A tryptophan on a helix, with arginines and a lysine close by, marks this site on a PPOX class F420-dependent oxidoreductase from unclassified Caldilineaceae. The binder is a nanobody. All structures and changes in binding described here are computed, and none has been checked by experiment.

Target, possibly a single domain: MKLSDIGNPKYIALETFRQNGQAVRTPVWTVAQEGKLLVWTQGDSWKVRRARNNPRVRVARCDMRGNVQGPWVECVVRSISDDEETKRAMAGLLRRKYPFAVAVLSLIAVIRGTNKGQVVVEIGDV

Starting nanobody: QVQLQESGGGLVQAGGSLRLSCTASGRTSLISDTGWFRQAPGKDREFVAAISGSGGYTDNAGSVKGRFTISRDNAKNTVYLQMNSLKPEDTAVYYCAAELRLGPGGLGDKIYWGQGTQVTVSS

Computed backbone of the complex, before any changes:
């Protein structure tokens, strides 16, 4: 299985691994781009911490609650970036995919003060 | 919202033990993982240990493996860090951290931090 077989779903179940090897499943929004999956999430989160410690991850299509709806793909986190140019590019991709949802979530993030802590996680094939 | 209150810090001789507590209040049903970080003067905050919401799975940094044990009491909304065989290099402010799931898509997931408790290990 390759990441291209995932397509461009709204949610993926992202499994990151504890140091003891146990998987932790987190449903996240994603955007597919040139054979990679991009995830926009909080940098100060356990999923990102686990990914920094172990970049090997698994992904599958899922619903918003994380119920898996397709095969698992073994993959790797290629980068985790808080660079403003990267975040702006991601926002552009998300705006084309979810124009209303991005506007609402961006406004909520500004009100709650979480917009400065966001990162883009780039996931690629092994 | 969730509030985290650490307790149990203090001064201890090398080789001694302390138990830290982190009690959560507020919307605690949204908490997934809870853990401990520490920050020594002039250093970055570093991971110490974490425990799952069910309490069935734990994770420890290599530097504290075998010496520190994380546990939880869900009836009290409290997570404990038992610190044994303490060394001067364990001296730091220890912070409790809990992750809340605040919406679909993972964008709203956020770690909430306690105020910290000082642990000082004298030689």

Numbering is sequential along each chain, with no antibody scheme applied. The tryptophan is target W46, initially contacted by binder D33, F37, F47, A50, E99 and I111. Each round makes substitutions in the reference, the best nanobody so far, and is compared with it.

## Round 1

With G105F, L107I and G108L in CDR3, predicted affinity falls. In the reference, binder G105 shares a backbone hydrogen bond with target W29, and binder L107 lies against target W40, T41 and Q118. Binder G108 has no stable partner. The variant cannot be placed reliably, so no single substitution can be blamed, and the starting design stays.

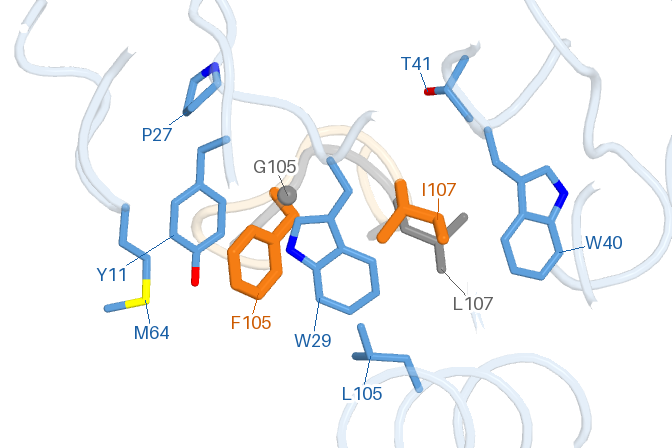
L107I and G105F near target Y11, W29 and W40, with old side chains gray, new ones orange and target residues blue. Dashes in these pictures mark polar contacts in a single prediction; the text goes by what most predictions agree on, which may be fewer bonds.

## Round 2

D33E in CDR1, together with L107I and G108L, raises predicted affinity. Binder E33 keeps the salt bridges to target R18 and R50 and the packing on W46, though it loses a backbone hydrogen bond. Binder I107 rests on target W29 and W40. Binder L108 reaches target L105 and A109, and binder P104 also meets that leucine.

Added nonpolar contact plausibly helps, but round 1 contains the same substitutions at 107 and 108, so their value seems to depend on context. This variant becomes the reference.

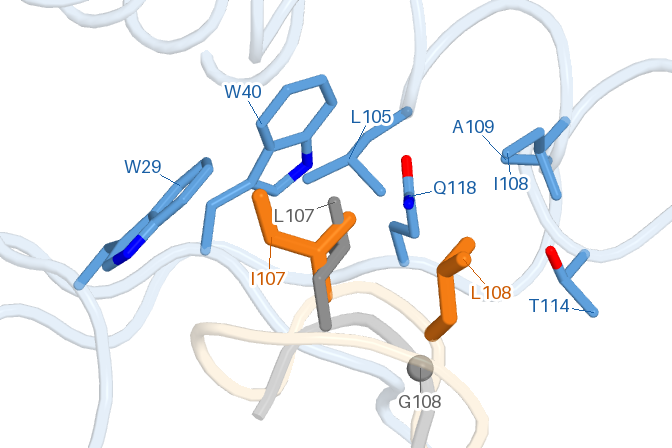
L107I and G108L with target W29, W40, L105 and A109.

## Round 3

Combining G35W, E99R and I107T makes predicted affinity fall sharply. Binder G35 in CDR1 grazes target W46, while binder E99 in CDR3 packs against it and hydrogen-bonds to its backbone. No dependable binding geometry emerges. Tryptophan may crowd W46, arginine reverses a charge beside a basic patch, and threonine offers less nonpolar surface to target W40. The reference holds.

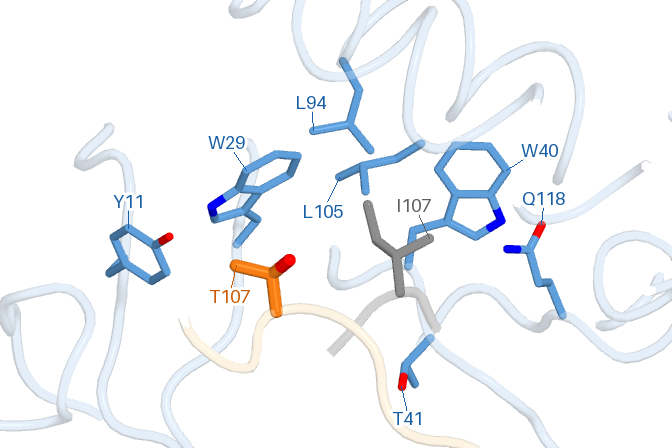
I107T, laid onto the earlier design's pose, with target W29, W40 and L105.

## Round 4

Predicted affinity falls with A50K and S52T in CDR2 and D109E in CDR3. In the reference, binder A50 and S52 only brush target R18, and binder D109 forms a salt bridge with target K47. Lysine near R18 could be repelled, and the longer glutamate could fit K47 less well, but the variant's position is too uncertain to tell. None is kept.

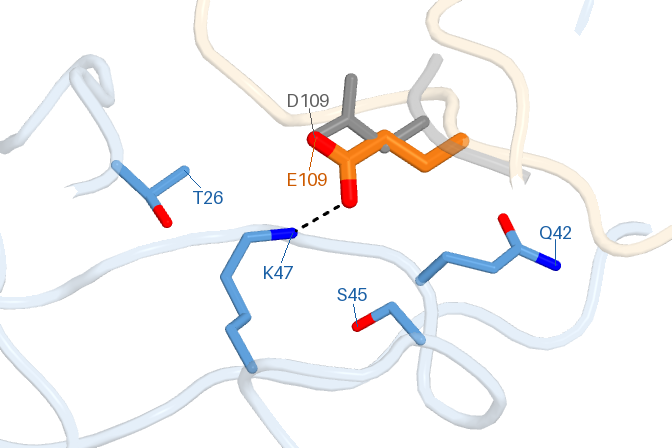
D109E with target Q42, S45 and K47.

## Round 5

S52T, D59L and I111L also lower predicted affinity. Binder D59 in CDR2 rests on target R18 and hydrogen-bonds to the backbone of Q19, a bond that a leucine side chain cannot make. Binder I111 in CDR3 covers target D44, S45 and W46. With no trustworthy model of the variant, losing the aspartate is only a likely cause. The reference is unchanged.

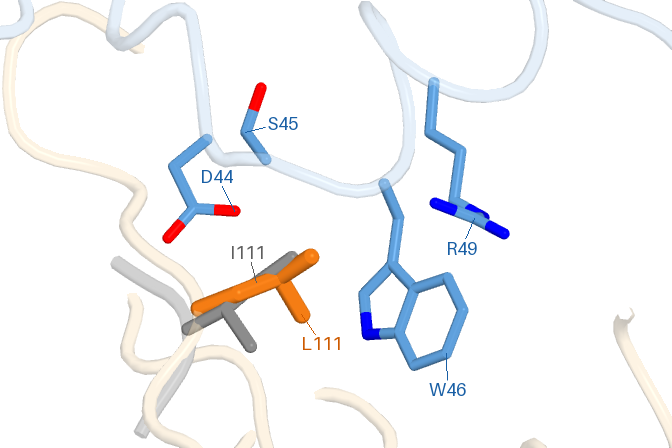
I111L with target D44, S45 and W46.

## Round 6

The CDR3 substitutions P104Y, G106L and K110W bring a large fall in predicted affinity. In the reference, binder P104 contacts target W29 and L105, the backbone of binder G106 bonds to target T41, and binder K110 lies on target T114. The variant finds no clear placement. Exchanging proline and glycine for bulky residues may disrupt the loop's shape, and the set is discarded.

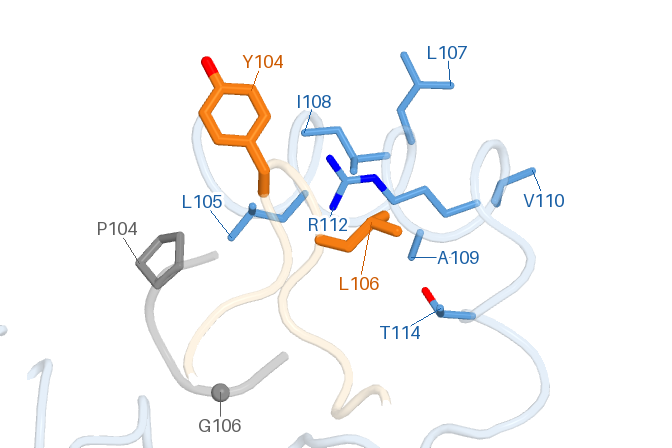
G106L and P104Y, laid onto the earlier design's pose, with target L105, I108 and R112.

## Round 7

With R27D and E33V in CDR1 and I107M in CDR3, predicted affinity falls steeply. Binder R27 sits near the like charge of target R112, so aspartate looks reasonable there. Valine at 33, however, cannot form salt bridges with target R18 and R50, and methionine changes the shape presented to target W29 and W40. The lost acid is a plausible cause, though the complex is too uncertain to confirm it. The reference stands.

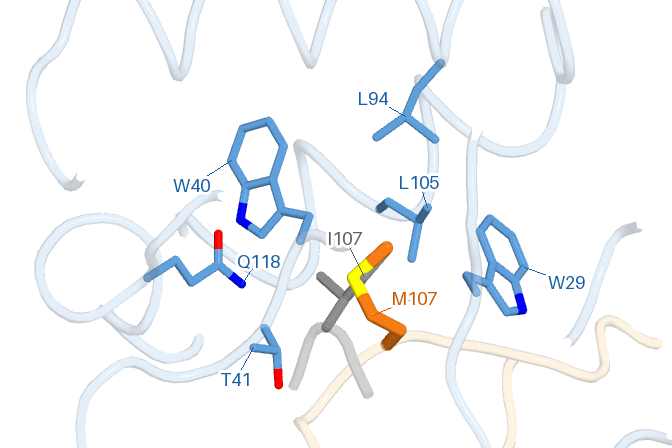
I107M with target W29, W40 and L105.

## Round 8

L102G, G105F and I111V, all in CDR3, make predicted affinity rise sharply. Binder F105 packs against target Y11, W29, M64 and L105, an aromatic and nonpolar surface well suited to a phenyl ring. Binder P104 shifts toward target Y11 and takes over the backbone bond to W29 that G105 made. Binder G102 gives up only a marginal contact with target R112, and V111 retains contact with target D44 alone.

Binder R27 no longer approaches target R112, while binder R101 now packs on target T26, near the like charge of R50. The ring is an attractive explanation, but G105F also appears in round 1, so it may need the surrounding changes, perhaps the flexibility of G102. All three carry forward.

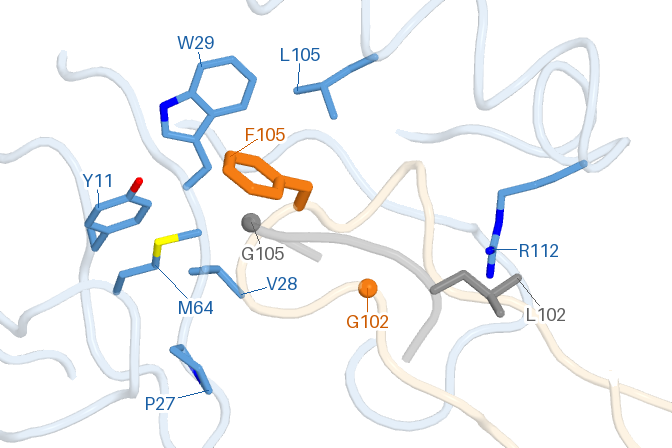
G105F and L102G with target Y11, W29, M64, L105 and R112.

## Round 9

Predicted affinity falls a long way with E33L, R101Y and F105V. Tyrosine would remove the repulsion between binder R101 and target R50. But leucine cannot pair with target R18 and R50, and valine is probably too short to span the surface from target Y11 to M64. The variant has no reliable pose that might separate these effects, and it is dropped.

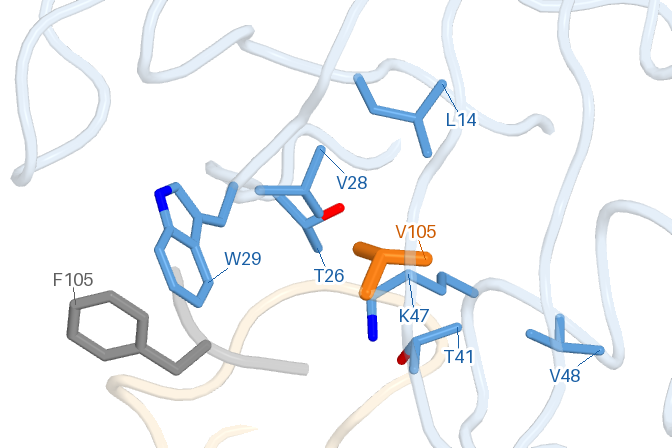
F105V, laid onto the earlier design's pose, with target V28, W29 and T41.

## Round 10

E99S, P104I and I107Y cause another large fall in predicted affinity. Serine may be too short to reach the backbone of target W46. Binder P104 fits against target Y11, P27, V28 and M64, and isoleucine lacks its ring constraint. Tyrosine could overfill the space binder I107 occupies between target W40, L105 and Q118. These remain inferences, since the variant's arrangement is unresolved. The reference stays.

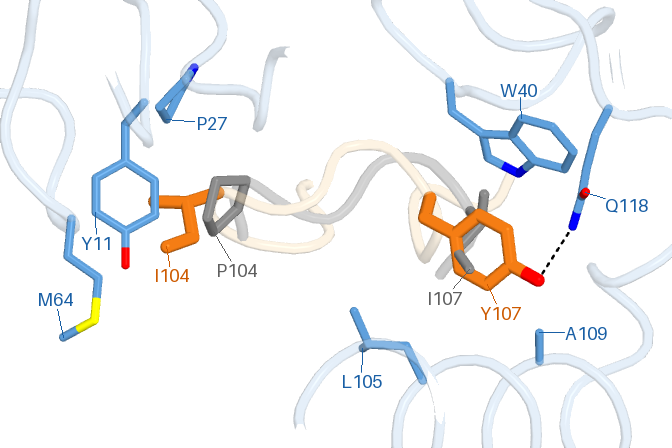
I107Y and P104I with target Y11, P27, W40 and L105.

## Round 11

With Y57T and D59R in CDR2 and V111P in CDR3, predicted affinity is much lower. Binder D59 now also forms a salt bridge with target R49, so arginine would likely turn attraction into repulsion. Threonine removes the binder ring resting on target Q22, and proline may distort the backbone beside target D44. No convincing complex forms in the model, and nothing is retained.

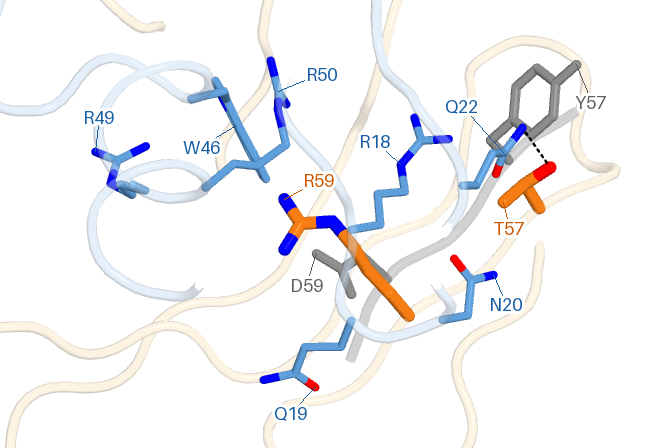
D59R and Y57T with target R18, Q22 and R49.

## Round 12

G35Y, G103P and G106F replace three glycines, and predicted affinity falls heavily. Binder G35 and G103 lie at the edge of contact with target W46 and P27 respectively, while binder G106 shares a backbone hydrogen bond with target Q42. The variant's placement is uncertain, but these positions may need glycine's small size or backbone freedom. The glycines remain.

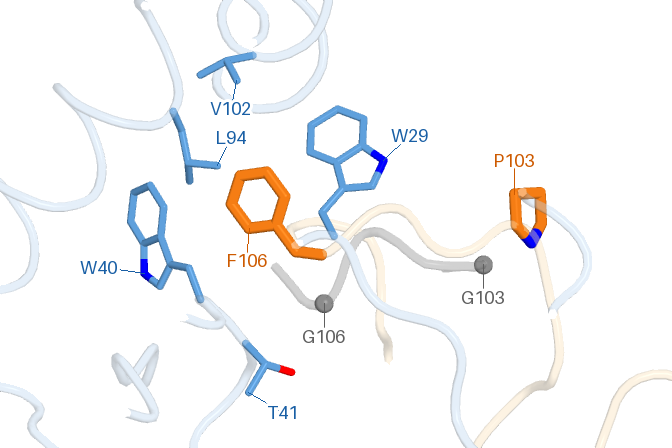
G106F and G103P with target W29, W40 and T41.

## Round 13

Predicted affinity falls markedly with G103M, G106T and I107T in CDR3, again without a credible pose. Even threonine may hinder the close approach of binder 106 to target Q42. At 107 it keeps isoleucine's branching but brings a hydroxyl toward target W40 and L105, which probably suits them less well. The reference is kept.

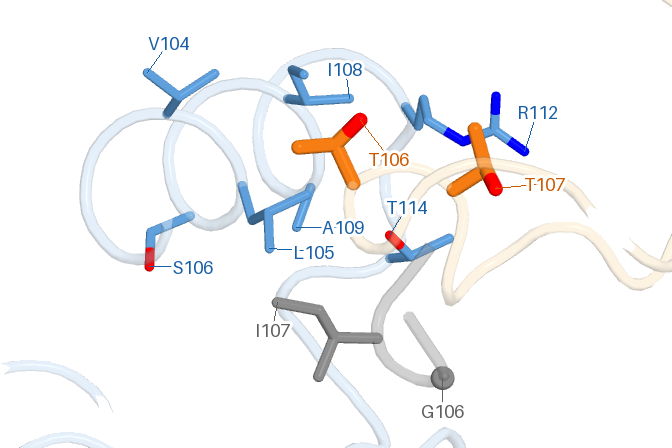
I107T and G106T, laid onto the earlier design's pose, with target L105, I108 and A109.

## Round 14

E33Y, I107R and K110F produce a steep fall in predicted affinity. Tyrosine removes the acid facing target R18 and R50, and arginine puts a charge where the reference packs against target W40 and L105. Phenylalanine cannot make the hydrogen bond from binder K110 to the backbone of target R112. Any of these could matter, as the variant's contacts cannot be determined. None carries forward.

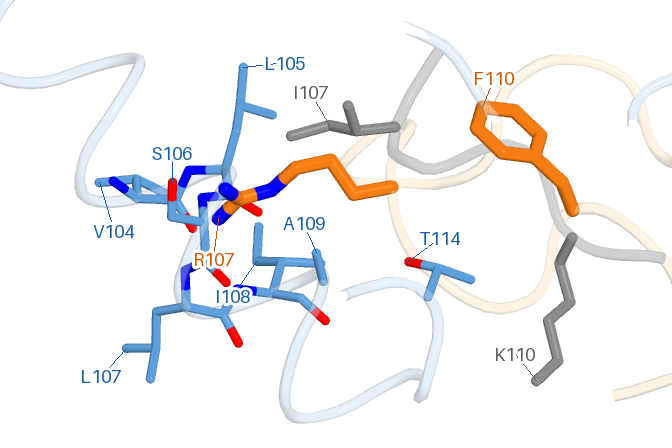
I107R and K110F, laid onto the earlier design's pose, with target L105, A109 and T114.

## Round 15

With L30S in CDR1, Y57F in CDR2 and L100N in CDR3, predicted affinity rises. Binder N100 hydrogen-bonds to target R112 through both its side chain and its backbone, where leucine had no lasting contact. Binder F57 still packs on target Q22, suggesting that the hydroxyl is dispensable, and position 30 has no steady partner before or after. The new bonds are the likeliest source of the gain, although L100N is not tested alone. This variant becomes the reference.

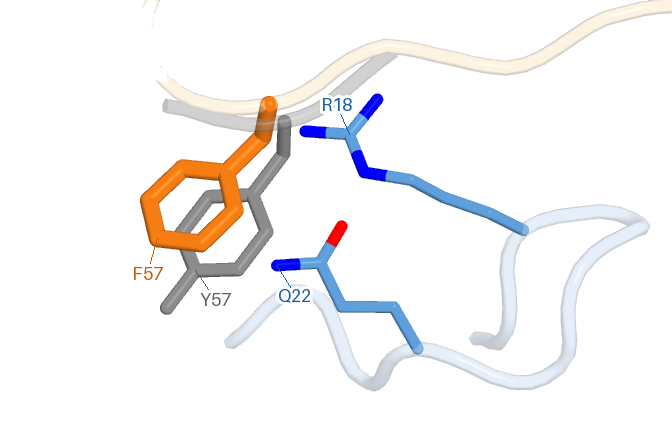
Y57F with target R18 and Q22.

## What the predictions favor

The round 15 design is the best overall, with a confidently modelled interface and predicted affinity far above the start. It carries L30S, D33E, Y57F, L100N, L102G, G105F, L107I, G108L and I111V.

Final nanobody: QVQLQESGGGLVQAGGSLRLSCTASGRTSSISETGWFRQAPGKDREFVAAISGSGGFTDNAGSVKGRFTISRDNAKNTVYLQMNSLKPEDTAVYYCAAENRGGPFGILDKVYWGQGTQVTVSS

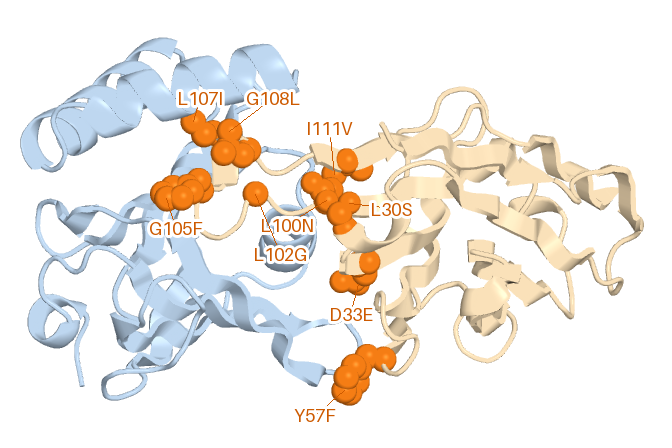
The final complex, with the target pale blue, the binder pale orange and side chains that differ from the start as orange spheres.

Around target W46, the predictions favor packing from binder E33, F37, A50 and E99, with acids facing the basic residues nearby: E33 toward target R18 and R50, D59 toward R18, and D109 toward K47. An aromatic residue at binder 57 covers target Q22.

Along CDR3, they favor P104 and F105 on the surface formed by target Y11, W29 and M64, isoleucine at 107 against target W40 and L105, and leucine at 108 against target I108 and A109. Polar binder residues N100 and K110 supply hydrogen bonds to target R112.

Because substitutions come in groups, the cautions are provisional. The predictions favor keeping glycine at binder 35, 103 and 106, and avoiding loss of the acids at 33, 59 and 99, new positive charge near the target's arginines, and polar or oversized side chains at 107.